# Mutating a nanobody against a bacterial CBS-domain regulator

The target is a bacterial transcriptional regulator with C-terminal CBS domains.

Target sequence, possibly a single domain: MKITLPALKIALSTNIKRLRKEQGISQEKLALKADIDRSYMSEVERCLANPSIEALLKIGNALEVTPCELLQLGKKRS

Starting nanobody, numbered sequentially rather than by an antibody scheme: EVQLVESGGGLVRAGGSLRLSCAASLRIFPGDYYTMGWFRQDPGKEREFVAAIDMDDGTASYPDSVKGRFTISKDNARNAVYLQMNNLKPEDTAVYYCAVFLWLPRSRILYLYWGQGTQVTVSS

Folding the sequences together gives this model.
Amino acid sequence: MKITLPALKIALSTNIKRLRKEQGISQEKLALKADIDRSYMSEVERCLANPSIEALLKIGNALEVTPCELLQLGKKRS
Amino acid sequence: EVQLVESGGGLVRAGGSLRLSCAASLRIFPGDYYTMGWFRQDPGKEREFVAAIDMDDGTASYPDSVKGRFTISKDNARNAVYLQMNNLKPEDTAVYYCAVFLWLPRSRILYLYWGQGTQVTVSS
């Protein structure tokens, strides 16, 4: 089964939230650190945005991970 | 192993309501993190996002096509989510799939698990 864009957006949201919670920072602090509009960061975490490669880089740098780590999604066979 | 069991599908007339349930067979440990949701699929088409909920903070997301009509909710004690579908339309007819996005700290990988699906049919 191929990965759909909505599933990737949920994976992105889940990875971002996990990483920032591990670092003890809020969504607002992440937006400031990444130089991303606060409402746009909220849209990303609510799976409503389709962020550019540049946006993923900014978020990744703020979280000290690569864009690859933000988009990672493994699939288990069942 | 993660297993997902959907229930609550069926046949309903346009304007009616259904409530879908999904329970995940999984054990949550400290550091685990997961999002649950619902997707739907017509034959020959890609799965369409319907709803998702962060099982930690409860934040819910919906596409415009269902916003205001569908509500996702969670029960962490049962590792379960529910989809309340109101004011149903014939275009809501689809197989509805439960999904779990589970992050495990030991593997450091976010995994996607799917249920087997439950049919929802909305007749005019």

All structures and binding effects here come from computation, not measurement.

## p.Tyr33Phe + p.Trp103Phe

Should p.Tyr33Phe + p.Trp103Phe go into affinity maturation? Yes; the pair is predicted to boost binding and becomes the reference, the design on which further mutations are made.

In CDR1, Phe33 gives up tyrosine's hydrogen bond to target Lys21, keeps its packing against Thr14, Arg18 and Lys21, and adds Lys17. In CDR3, the smaller Phe103 still rests on target Arg18. Phenyl rings plausibly suit the hydrocarbon stems of these basic residues, though neither mutation can be credited alone.

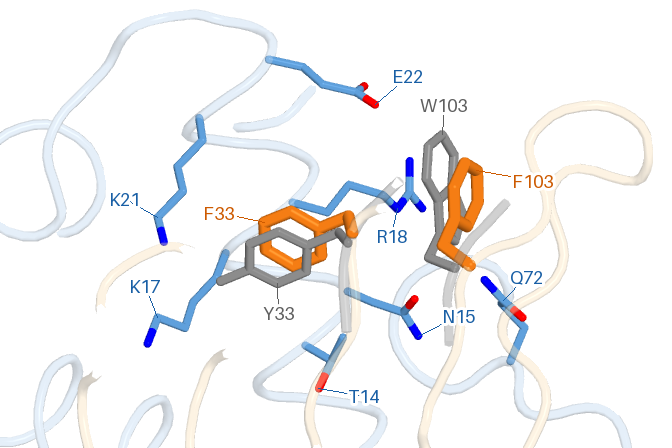
Close-up of p.Tyr33Phe + p.Trp103Phe, with old side chains gray, new ones orange and target residues, including Lys17, Arg18 and Lys21, blue. The close-ups each come from a single predicted structure, whose polar contacts are dashed; the text counts only contacts that most of the models share.

## p.Ile109Ala + p.Leu112Phe

What verdict would you give p.Ile109Ala + p.Leu112Phe? Unfavourable; predicted binding drops sharply, and both are discarded.

CDR3 position 109 only grazes the target either way. Phe112 keeps leucine's contact with target Leu73 and adds backbone hydrogen bonds to Gly74 and Lys76, so the contacts do not explain the loss.

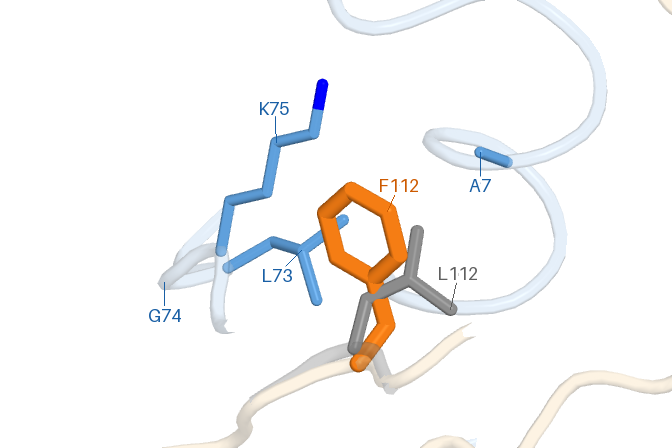
p.Leu112Phe beside target Ala7, Leu73 and Gly74.

## p.Ile109Thr

Is the interaction likely to be reinforced by p.Ile109Thr? No, it is predicted to stay about the same, and the reference stands.

Threonine, like isoleucine, merely brushes target Gln72 and Gly74, which may be why a polar group is tolerated. Nanobody Asp54 stops packing against target Lys17 at no evident cost.

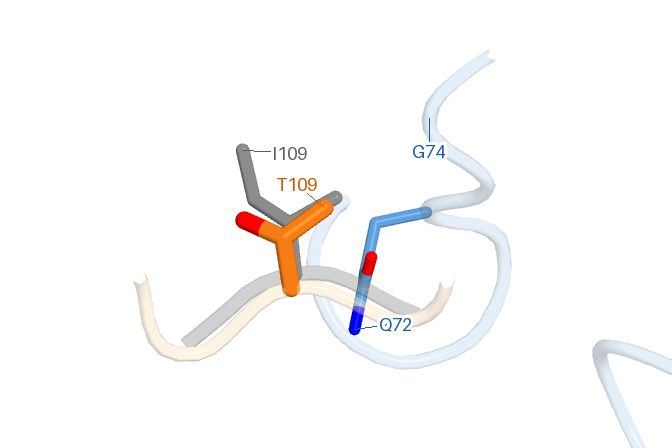
p.Ile109Thr beside target Gln72 and Gly74.

## p.Phe101Tyr + p.Phe103Glu

Should p.Phe101Tyr + p.Phe103Glu be carried forward? No; the pair seems to undermine modelled binding severely.

In CDR3, Tyr101 trades packing against target Ala7 for a hydrogen bond to its backbone, while nanobody Thr35 loses target Ile10. Glu103 forms a salt bridge with target Arg18 but lies near the like-charged Glu22. A hydroxyl in a nonpolar patch, charge repulsion, or both could be responsible.

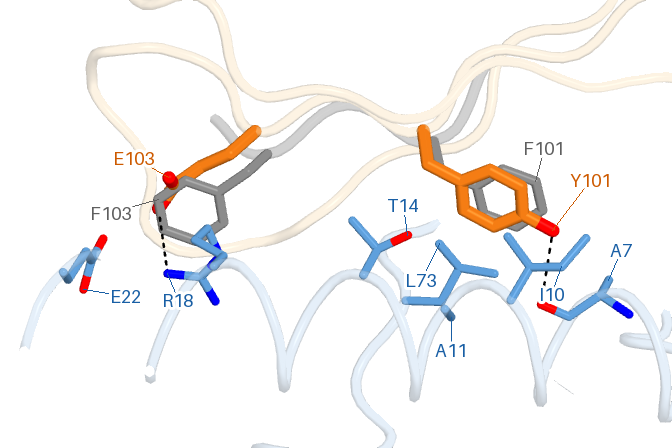
p.Phe101Tyr + p.Phe103Glu with target Ala7, Ile10, Arg18 and Glu22.

## p.Arg108Gly + p.Ile109Thr

How would you judge p.Arg108Gly + p.Ile109Thr? Neutral; computed binding is flat, and the reference is unchanged.

Before and after, both CDR3 positions skim target Gln72, and 109 also skims Gly74. The original side chains apparently contribute little.

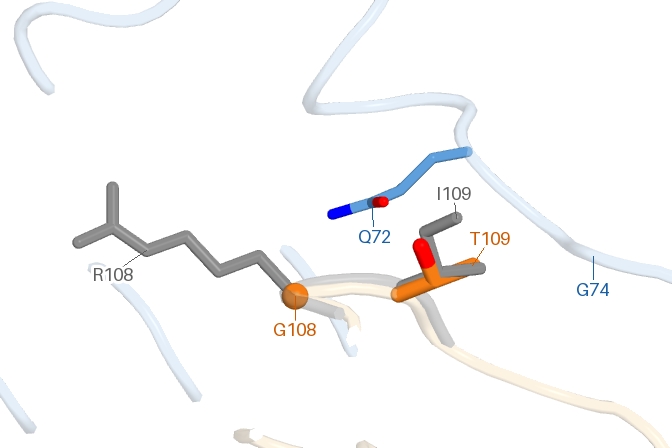
p.Arg108Gly + p.Ile109Thr near target Gln72 and Gly74.

## p.Arg108Gly

Is p.Arg108Gly alone likely to reinforce the interaction? No, the prediction leaves it much as it is, so the reference keeps arginine.

Gly108 makes a backbone hydrogen bond to target Gln72, which arginine hardly reaches. An extra hydrogen bond need not pay, perhaps because it only replaces one with water.

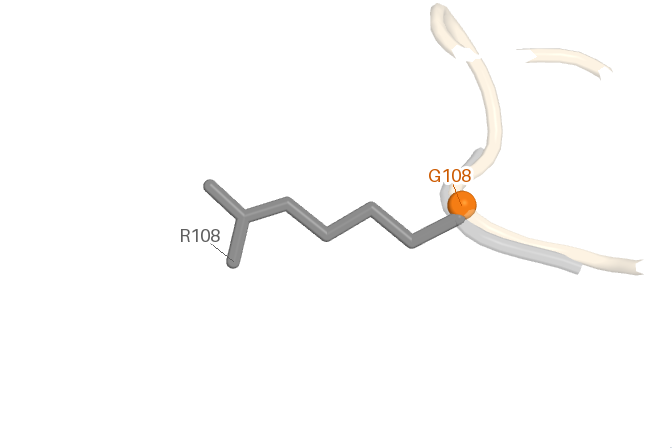
p.Arg108Gly, with no target residue near enough to draw.

## p.Pro105Arg + p.Ile109Thr

Should p.Pro105Arg + p.Ile109Thr go into affinity maturation? Optional; predicted binding seems unaffected, and the pair is not adopted.

Neither proline nor arginine at CDR3 position 105 holds a lasting target contact. Thr109 now settles against target Gln72, while nanobody Asp57 loses its salt bridge to target Lys17. These shifts may be minor or may cancel.

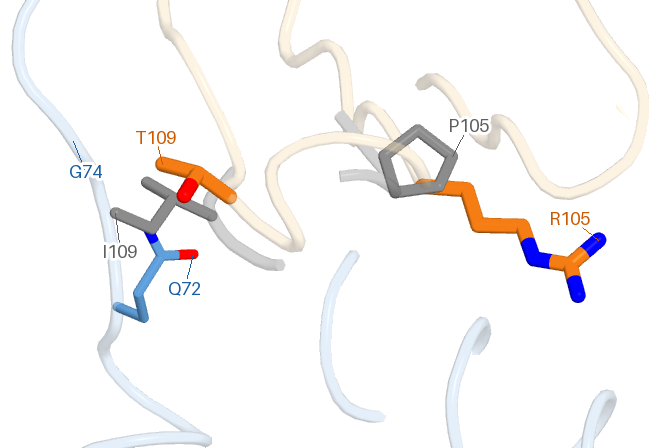
p.Pro105Arg + p.Ile109Thr with target Gln72 and Gly74.

## p.Pro105Arg + p.Arg108Gly

What verdict does p.Pro105Arg + p.Arg108Gly earn? Favourable; predicted binding goes up, and this becomes the reference.

Neither residue gains a contact. Nanobody Ile109 now leans on target Gln72, while target Lys17 loses its packing with nanobody Asp54 and its salt bridge to Asp57. The contacts do not explain the gain. Since neither mutation helps in earlier rounds, removing proline and adding glycine together may let CDR3 settle differently.

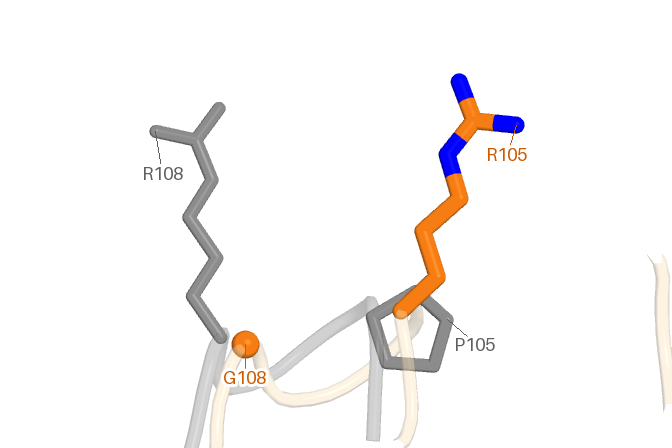
p.Pro105Arg + p.Arg108Gly, with no target residue within drawing range.

## p.Gly108Asn + p.Leu110Val

Is the interaction likely to be reinforced by p.Gly108Asn + p.Leu110Val? No, it is predicted to be greatly undermined, and both are dropped.

Leu110 in CDR3 nestles against target Ala11, Thr14 and Leu73. The shorter valine loses all three and the backbone hydrogen bond to Gln72, keeping only that to Gly74. Asn108 just grazes target Arg18 and Gln72. Lost packing is the likelier cause, although losing glycine's flexibility could contribute.

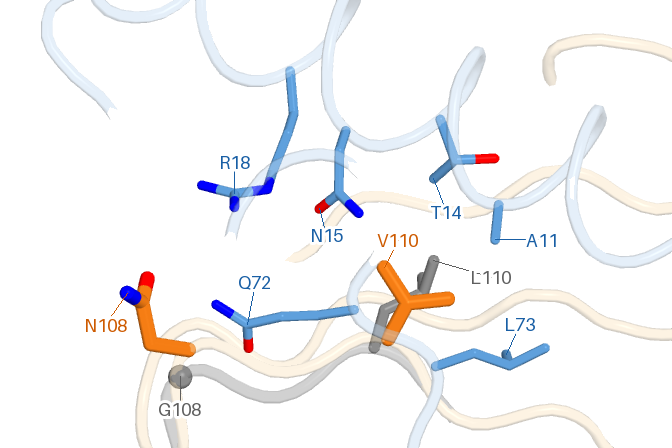
p.Gly108Asn + p.Leu110Val with target Ala11, Thr14, Gln72 and Leu73.

## p.Asp54Glu

Should p.Asp54Glu be carried forward? No; it is predicted to weaken binding.

In CDR2, Asp54 forms salt bridges with target Lys17 and Lys21. Glutamate keeps the Lys21 bridge but only lies against Lys17, suggesting that its extra methylene misplaces the charge. New contacts with the target's tail, at Arg77 and Ser78, do not compensate.

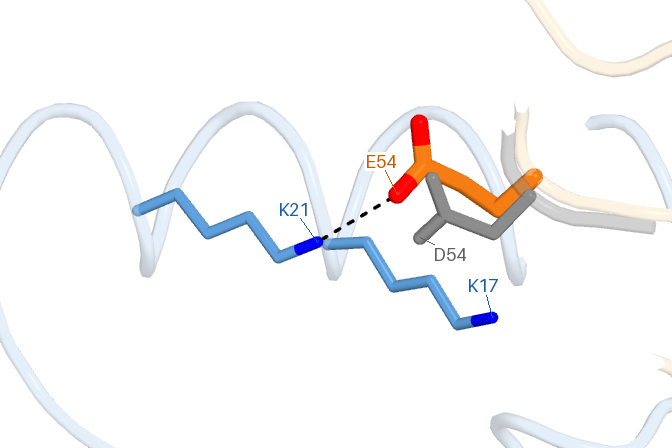
p.Asp54Glu beside target Lys17 and Lys21.

## p.Phe103Ile + p.Tyr111Arg

What verdict would you give p.Phe103Ile + p.Tyr111Arg? Unfavourable; computed binding falls steeply, and the reference stands.

Ile103 keeps target Arg18 and adds Thr14 and Asn15. Further along CDR3, Arg111 loses tyrosine's hold on target Gly74 and Lys76, and nanobody Tyr113 also leaves that lysine. A positive charge may suit the target's basic tail poorly, but losing the ring at 103 could also matter.

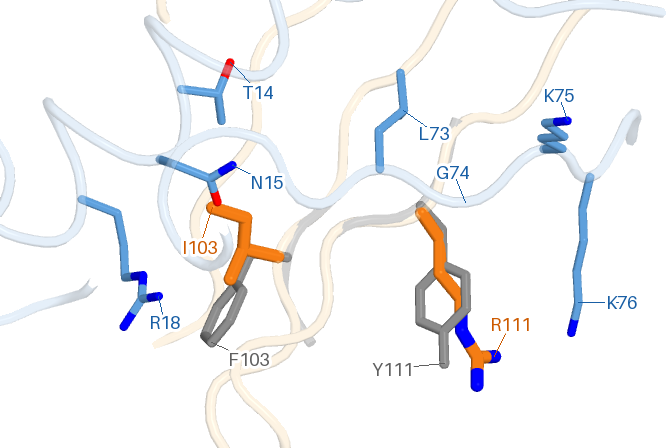
p.Phe103Ile + p.Tyr111Arg with target Arg18, Gly74 and Lys76.

## p.Phe101Leu + p.Leu110Asn

Is p.Phe101Leu + p.Leu110Asn likely to reinforce the interaction? No, it is expected to undermine it badly, and neither is kept.

The mutant cannot be placed reliably on the target, so its contacts are unknown. In the reference, Phe101 and Leu110 together cover target Ala7, Ile10, Ala11, Thr14 and Leu73. Shrinking one and making the other polar plausibly dismantles this hydrophobic core.

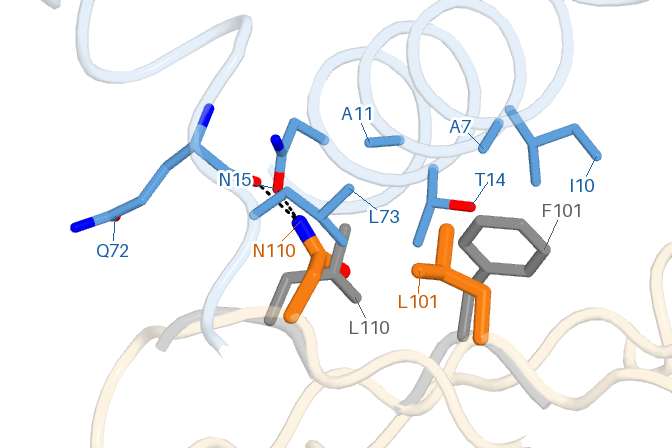
p.Phe101Leu + p.Leu110Asn with target Ala7, Ile10, Ala11 and Leu73.

## p.Asp57Lys + p.Phe103Leu

Should p.Asp57Lys + p.Phe103Leu go into affinity maturation? No; predicted binding is far weaker.

Again, no trustworthy binding geometry emerges. In the reference, Asp57 of CDR2 pairs with target Lys21, so lysine would probably turn attraction into repulsion. Leu103 also removes the ring lying on target Arg18, and the two effects cannot be separated.

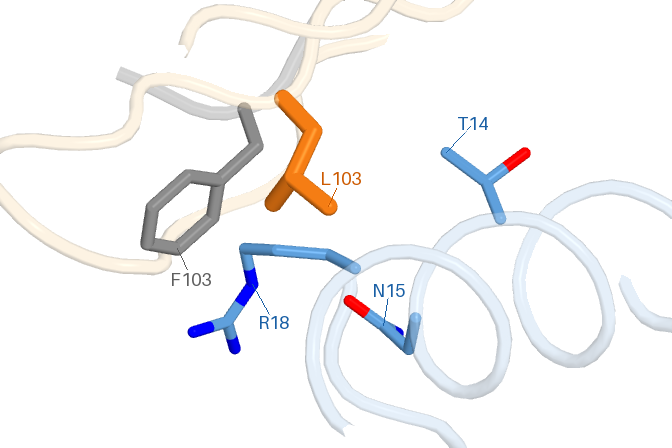
p.Phe103Leu beside target Thr14, Asn15 and Arg18.

## p.Tyr111Ser

How would you judge p.Tyr111Ser? Favourable; modelled binding rises, and serine joins the reference.

Ser111 keeps tyrosine's contact with target Lys76 but not Gly74, and nanobody Ile109 stops packing against target Gln72. The ring appears dispensable, though these losses do not explain the gain. A small polar residue may fit more easily beside the target's tail.

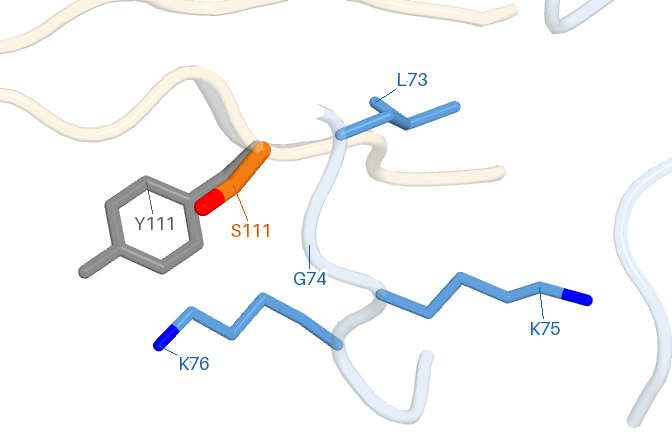
p.Tyr111Ser beside target Gly74, Lys75 and Lys76.

## p.Phe33Leu + p.Ser111Thr

Is the interaction likely to be reinforced by p.Phe33Leu + p.Ser111Thr? No, it is predicted to be much weaker, and the reference stands.

Phe33 spans target Thr14, Lys17, Arg18 and Lys21, whereas leucine reaches only Arg18. Nanobody Phe101 also loses target Ala11. Thr111 adds contacts with target Gly74 and Lys75, so suspicion falls mainly on the lost ring, without clearing threonine.

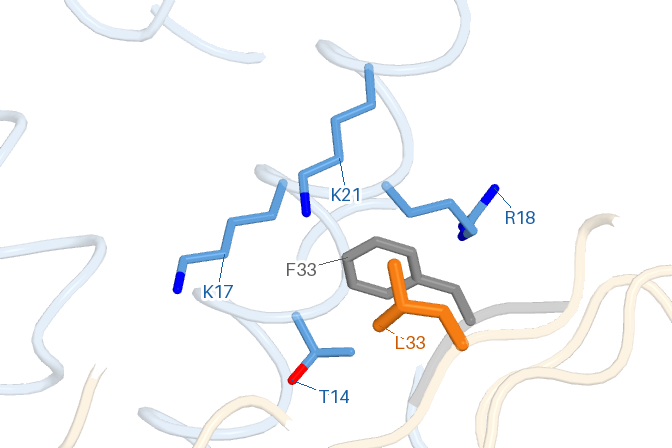
p.Phe33Leu with target Thr14, Lys17, Arg18 and Lys21.

## p.Phe33Glu + p.Asp56Ile

Should p.Phe33Glu + p.Asp56Ile be carried forward? No; the pair seems to undermine computed binding greatly.

Glu33 retains only the packing against target Arg18 and forms no salt bridge despite its basic surroundings. In CDR2, Ile56 forfeits aspartate's bridge to target Lys21. Either loss could explain the result, and new bridges elsewhere, to target Lys2 and Lys17, do not rescue it.

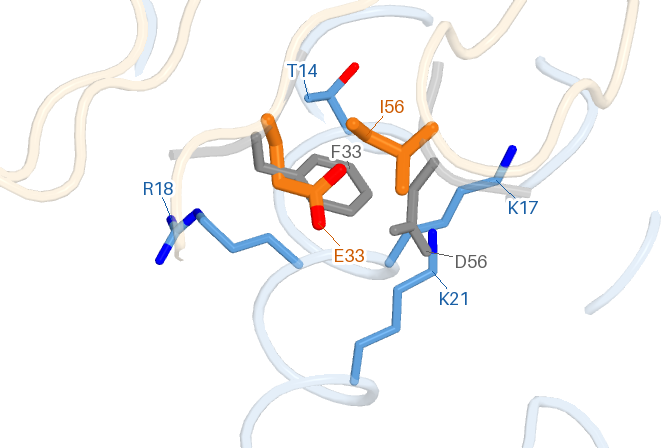
p.Phe33Glu + p.Asp56Ile with target Thr14, Lys17, Arg18 and Lys21.

## p.Tyr33Phe + p.Trp103Phe + p.Pro105Arg + p.Arg108Gly + p.Tyr111Ser

The best design carries these five mutations. Its interface is confidently modelled, and it is predicted to bind far better than the starting nanobody.

Final sequence: EVQLVESGGGLVRAGGSLRLSCAASLRIFPGDFYTMGWFRQDPGKEREFVAAIDMDDGTASYPDSVKGRFTISKDNARNAVYLQMNNLKPEDTAVYYCAVFLFLRRSGILSLYWGQGTQVTVSS

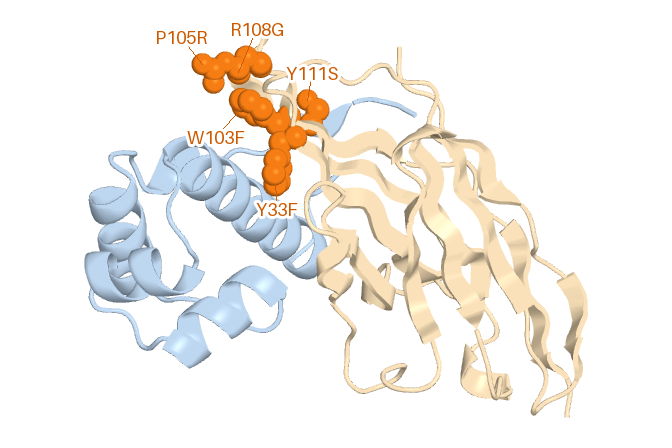
The final complex, with the target pale blue, the nanobody pale orange and mutated side chains as orange spheres.

The predictions favour a hydrophobic core, with nanobody Phe101 and Leu110 covering the target patch around Ala11 and Leu73. On the target's basic helix face, they favour phenylalanine at nanobody positions 33 and 103, alongside aspartates at 54, 56 and 57 to meet the lysines. Elsewhere in CDR3, they prefer serine at 111 and Arg105 together with Gly108, while 109 tolerates threonine.

They argue against lengthening Asp54. Less certainly, because the evidence comes from paired mutations, they also discourage removing the rings at 33 or 103, replacing Asp56 or Asp57, making 101 or 110 smaller or more polar, enlarging Leu112, and placing a positive charge at 111.